Tuning an antibody against a fungal ubiquitin-like domain

The target is a ubiquitin-like domain-containing protein from Agaricomycetes fungi, possibly just one domain of it. The binder is an antibody Fv, numbered sequentially along each chain.

Target: MSQEPEEDVKPKLNLNISYEGSTITVKVKSNMRFAKIFEVVEKKFGKEPGTFKFVVDGQRVNKDDTPAGLGMEDGDQVDAFLTQVGGGAYLCSQ

Starting antibody: VH: QVQLVQSGSELKKPGASVKVSCKASGYTFTSHNMHWVRQAPGQGLEWMGWIKTRSGRPTYADDFKGRFVFSLDTSVSTAYLQISSLKAEDTAVYYCARAESGYGPFRYWGQGTLVTVSS VL: DIVMTQSPLSLPVTPGEPASISCKSSQSINDEFLQRLLRAWYLQKPGQSPQLLIYWISKRASGVPDRFSGSGSGTDFTLKISRVEAEDVGVYYCKQGQGLVAFGQGTKLEIK

The site combines a strand surface bearing target Lys53, Val55, Asp79 and Phe81 with loops carrying Arg60 and the acidic Glu73, Asp74 and Asp76. Structures and outcomes here all come from computation rather than assays. Each step modifies the current lead, initially the starting antibody.

In CDR-L1, light-chain Phe33 rests against target Lys53 and Phe81, and Leu34 against target Val55 and Gln59. Are F33I and L34F together predicted to help or harm binding? They harm it greatly. No reliable binding arrangement emerges. Both positions stay hydrophobic, so shape probably matters, though either substitution could be responsible.

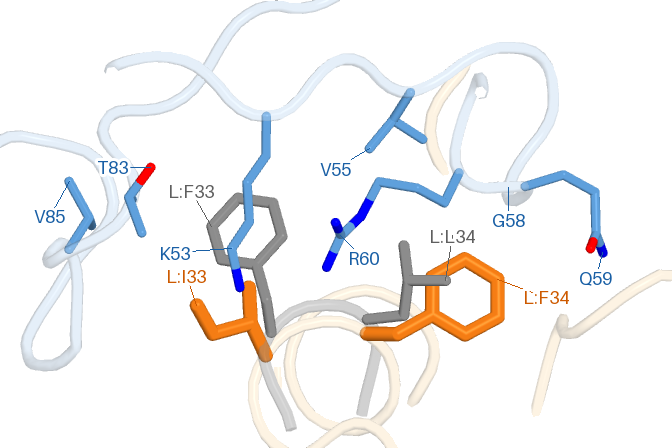
Light-chain F33I and L34F near target Lys53, Val55 and Gln59, with old side chains gray, new ones orange and target residues blue. Only one of the repeated predictions is pictured each time, with dashes for its possible hydrogen bonds; the text counts only contacts that most of the models share.

Light-chain Leu37 lies against target Val55 and Phe81, and Leu38 against target Gly58. What are L37Y and L38I expected to do to binding? Diminish it. The model cannot place the antibody with confidence. The larger tyrosine may crowd this patch, but its effect cannot be separated from the isoleucine's.

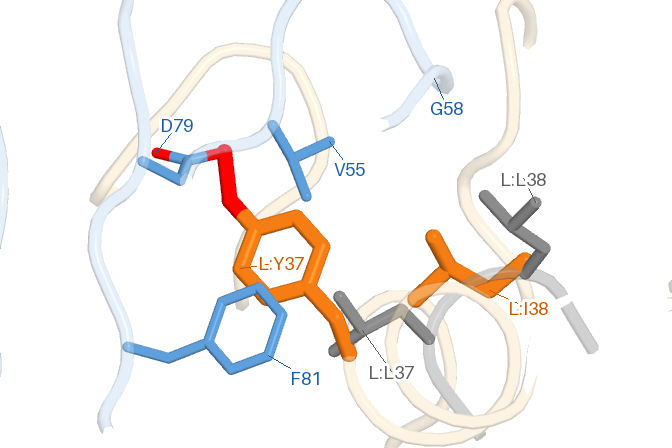
Light-chain L37Y and L38I near target Val55, Gly58 and Phe81.

Light-chain Glu32, also in CDR-L1, has no lasting target contact. Is the E32P variant modelled as a tighter or looser binder? Neither; it roughly matches the current lead, which stays. Proline makes no steady contact either, and the loop apparently tolerates its rigidity.

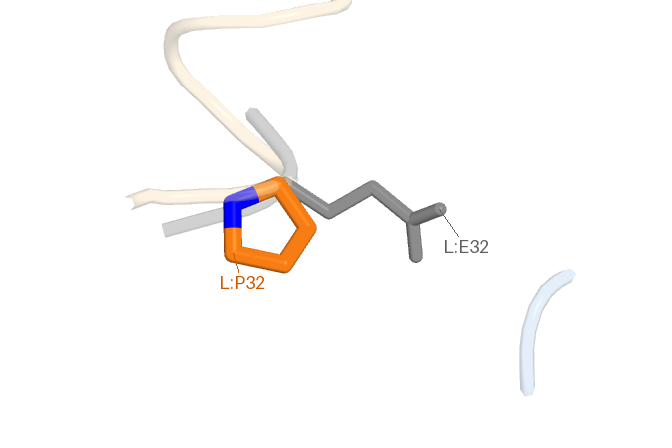
Light-chain E32P, with no target residue close enough to draw.

Heavy-chain Gly102 in CDR-H3 grazes target Gln77 and Asp79. Going by the prediction, should G102L enter affinity maturation? No; it seems to undermine binding. The complex becomes uncertain, perhaps because a bulky, greasy side chain fits poorly beside these polar residues.

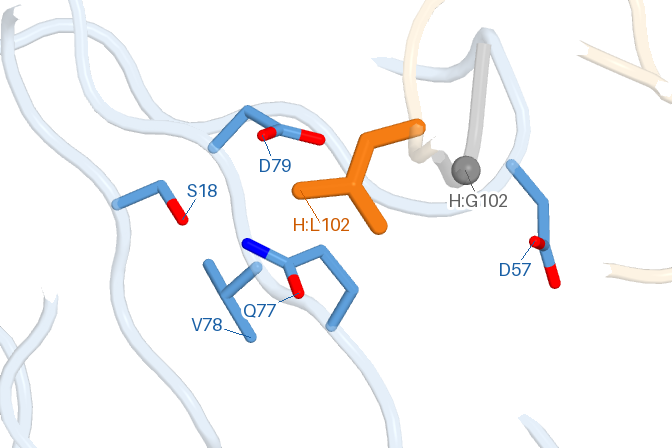
Heavy-chain G102L near target Ser18, Gln77 and Asp79.

In CDR-H2, heavy-chain Lys52 forms salt bridges with target Glu73 and Asp76, and Ser55 hydrogen-bonds to Glu73. Light-chain Leu34 touches target Val55 and Gln59. Do heavy-chain K52R and S55R with light-chain L34T affect predicted binding? Yes, they weaken it sharply. The antibody finds no dependable position. Arginine suits acids in principle, but its bulk may interfere, or threonine may cover Val55 poorly.

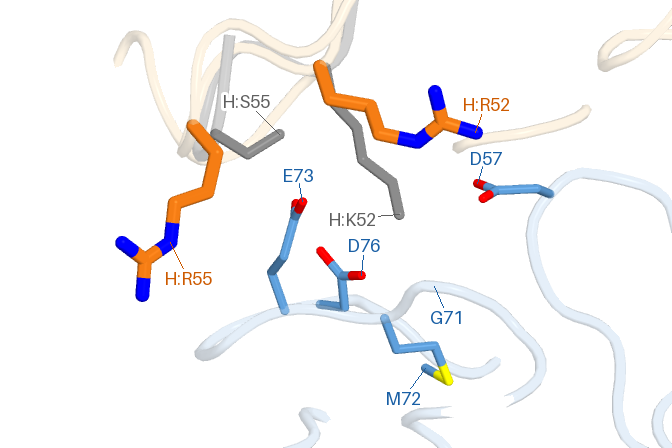
Heavy-chain K52R and S55R near target Glu73 and Asp76.

Light-chain Phe33 contacts target Lys53 and Phe81, while Lys59 in CDR-L2 has no steady partner. Is F33Y with K59L predicted to be affinity-enhancing, affinity-reducing or neutral? Affinity-reducing. How this variant docks is unresolved. Tyrosine's hydroxyl may be awkward to bury, although the leucine could also be responsible.

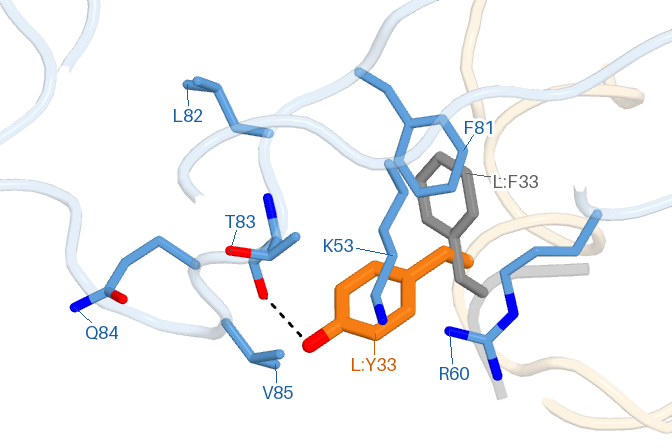
Light-chain F33Y near target Lys53, Arg60 and Phe81.

Light-chain Tyr55 is a framework residue with no regular target contact. Does Y55L help or harm computed binding? Neither, really, so it is not kept. Leucine also stays clear of the target, and light-chain Leu38 leaves target Gly58 at no evident cost.

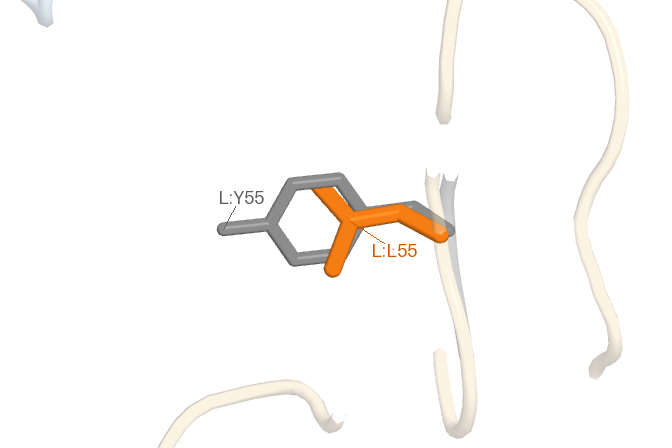
Light-chain Y55L, with no target residue within drawing range.

In CDR-H3, heavy-chain Tyr103 only brushes target Gly58 and Asp79, and Gly104 has no stable contact. What are Y103S and G104I likely to do to modelled binding? Enhance it, and both join the current lead. Ser103 hydrogen-bonds to target Asp79, suggesting that a small donor suits this acid better than a large ring. Ile104 makes no steady contact but might shape the loop, so the credit cannot be assigned.

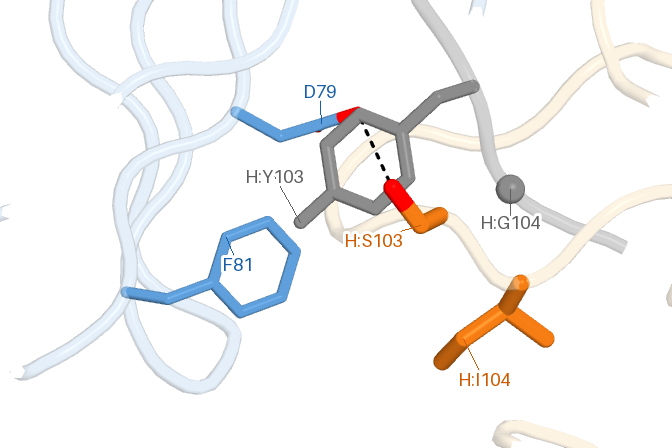
Heavy-chain Y103S and G104I near target Asp79 and Phe81.

Heavy-chain Ser31 in CDR-H1 skims target Gln77. In CDR-H2, Ser55 hydrogen-bonds to target Glu73, and Arg57 lies against that acid in a salt bridge. Is the S31R, S55F and R57N variant predicted to bind more tightly or loosely? More loosely. Arg31 makes only glancing contacts, Phe55 settles against target Asp74, and Asn57 scarcely reaches Glu73. Heavy-chain Lys52 also loses its bridge to Glu73, so stripping this acid of its partners is a plausible cause.

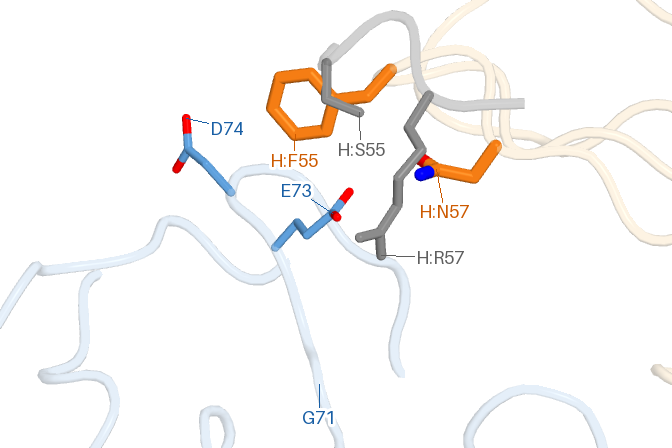
Heavy-chain R57N and S55F near target Gly71, Glu73 and Asp74.

Heavy-chain Lys52 pairs with target Glu73 and Asp76, and Arg57 with Glu73. Do the predictions support taking K52L and R57P forward? No; they seem to undermine binding severely. No trustworthy complex is found. Neither replacement can form a salt bridge, which probably matters, and proline may also distort the loop.

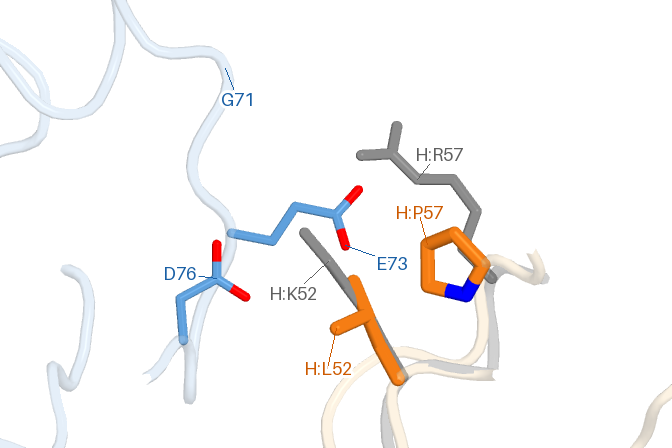
Heavy-chain K52L and R57P near target Gly71, Glu73 and Asp76.

Light-chain Ile29 in CDR-L1 has no persistent target contact. Does I29L do anything to predicted binding? Yes, it strengthens it, and enters the current lead. Leucine makes no steady contact either, so the contacts do not explain the gain. It may help position the loop.

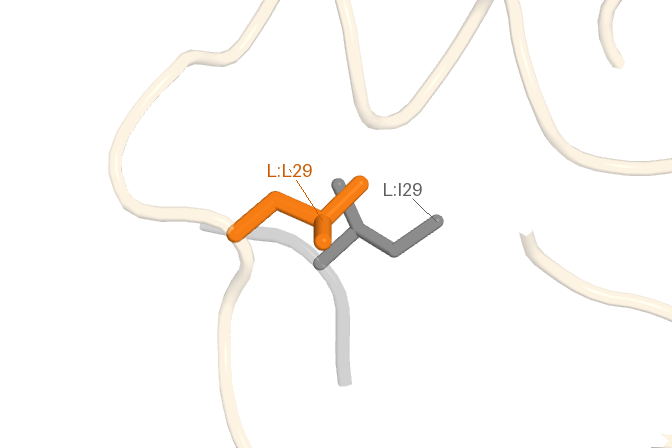
Light-chain I29L, with no target residue near enough to show.

Heavy-chain Ser103 now hydrogen-bonds to target Asp79 through both backbone and side chain and touches Phe81, while Ile104 has no steady partner. Light-chain Leu34 meets target Val55, Gln59 and Arg60. How would predictions classify heavy-chain S103N and I104F with light-chain L34P? As affinity-reducing. The antibody shifts, leaving Asn103 faintly touching target Asp57 and Gly58, Phe104 without steady contact, and Pro34 against target Lys53, Val55, Arg60 and Phe81.

Heavy-chain Arg54 gains a bridge to target Asp74, and Ser101 engages target Gln77 and Asp79. These gains apparently fail to offset lost bonds from heavy-chain Gly102 and position 103 to Asp79, heavy-chain Lys52 to target Glu73, and light-chain Asp31 to Arg60.

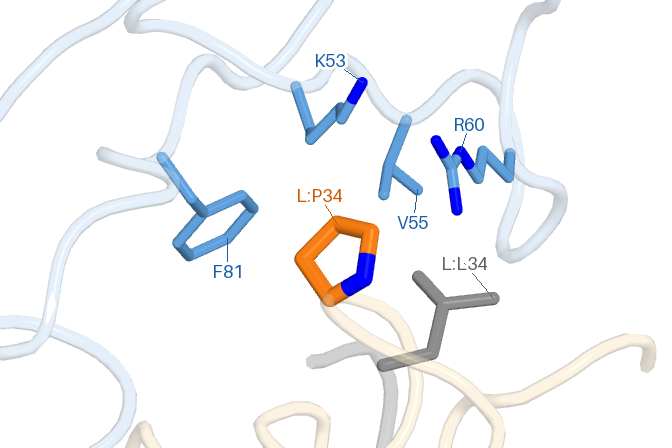
Light-chain L34P near target Lys53, Val55, Arg60 and Phe81.

Heavy-chain Ser101 lightly touches target Ser18, Gln77 and Asp79. Light-chain Leu37 contacts target Val55 and Phe81, and Lys59 has no steady partner. Are heavy-chain S101K with light-chain L37I and K59M expected to help or harm binding? They help, and all are carried forward. Lys101 lies along Gln77, Ile37 retains Phe81, and Met59 reaches target Cys92.

Elsewhere, light-chain Trp56 meets target Leu91, and heavy-chain Arg54 trades target Gly75 for a salt bridge with Asp74, while light-chain Arg36 loses its bond to target Gly86. Hydrophobic cover of the Leu91–Cys92 helix and better charge pairing may both contribute, but no substitution is tested alone.

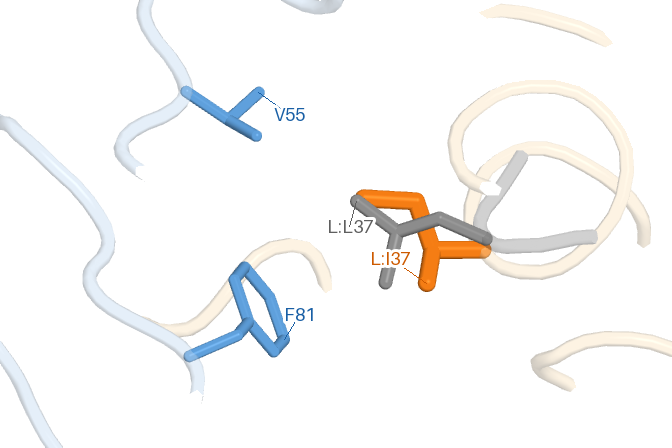
Light-chain L37I near target Val55 and Phe81.

Heavy-chain Gly102 hydrogen-bonds through its backbone to target Asp79. What is G102N predicted to do to binding? Likely nothing, so glycine stays. Asparagine preserves that bond, leans on target Ser18 and hydrogen-bonds to the backbone of Ser18 and Gly21. These bonds may merely repay the cost of displacing water.

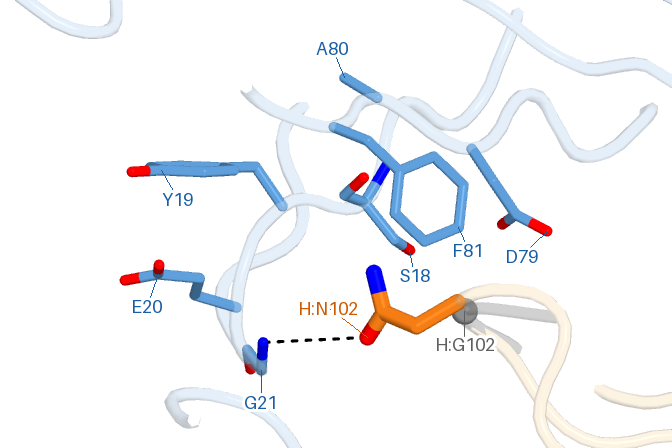
Heavy-chain G102N near target Ser18, Gly21 and Asp79.

With heavy-chain Gly102 still bonded to target Asp79, is the G102K variant modelled as tighter or looser? Looser. Lysine keeps that bond, rests on target Glu20 and hydrogen-bonds to its backbone, and light-chain Arg36 regains target Gly86. However, heavy-chain Arg54 loses target Asp74, and light-chain Trp56 loses target Leu91. A long side chain here may disturb contacts across the interface.

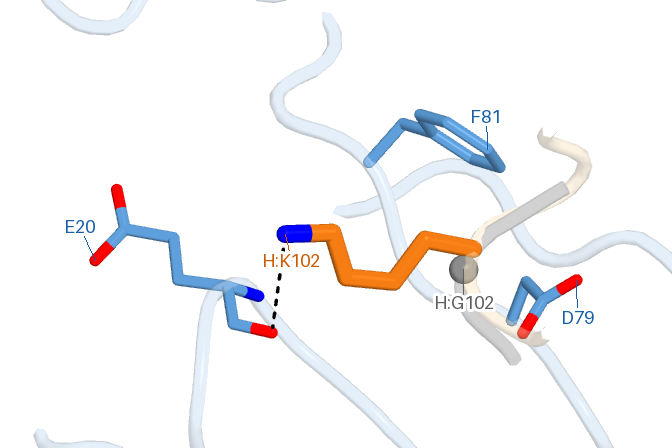
Heavy-chain G102K near target Glu20, Asp79 and Phe81.

The best design overall combines heavy-chain S101K, Y103S and G104I with light-chain I29L, L37I and K59M. It is predicted to bind far better than the starting antibody, with a confidently modelled interface.

Final antibody: VH: QVQLVQSGSELKKPGASVKVSCKASGYTFTSHNMHWVRQAPGQGLEWMGWIKTRSGRPTYADDFKGRFVFSLDTSVSTAYLQISSLKAEDTAVYYCARAEKGSIPFRYWGQGTLVTVSS VL: DIVMTQSPLSLPVTPGEPASISCKSSQSLNDEFLQRILRAWYLQKPGQSPQLLIYWISMRASGVPDRFSGSGSGTDFTLKISRVEAEDVGVYYCKQGQGLVAFGQGTKLEIK

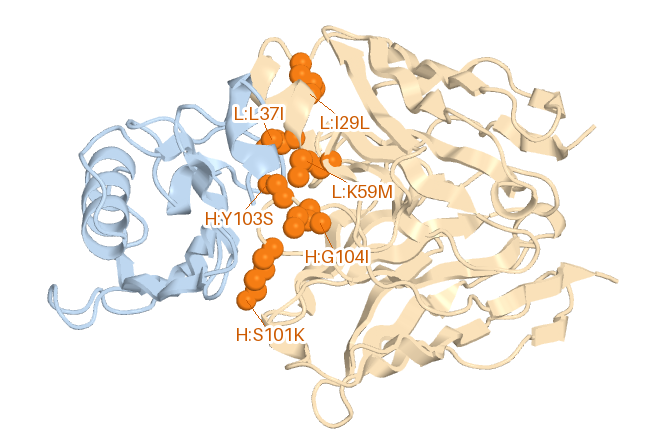
The final complex, with the target pale blue, the antibody pale orange and side chains that differ from the start as orange spheres.

For this target, the predictions favor positive charges at heavy-chain Lys52, Arg54 and Arg57, plus the small donor Ser55, facing target Glu73, Asp74 and Asp76. Target Asp79 is served by a compact CDR-H3, with glycine or asparagine at heavy-chain 102 and serine at 103, while Lys101 lies on target Gln77.

On the light chain, they favor hydrophobic Phe33, Leu34 and Ile37 over target Val55 and Phe81, acidic Asp31 opposite target Arg60, Trp56 and Met59 against target Leu91 and Cys92, and Leu29 in a supporting role. They argue against leucine or lysine at heavy-chain 102. They also discourage removing Glu73's partners or replacing light-chain Phe33 and Leu34, though that evidence comes only from combined substitutions.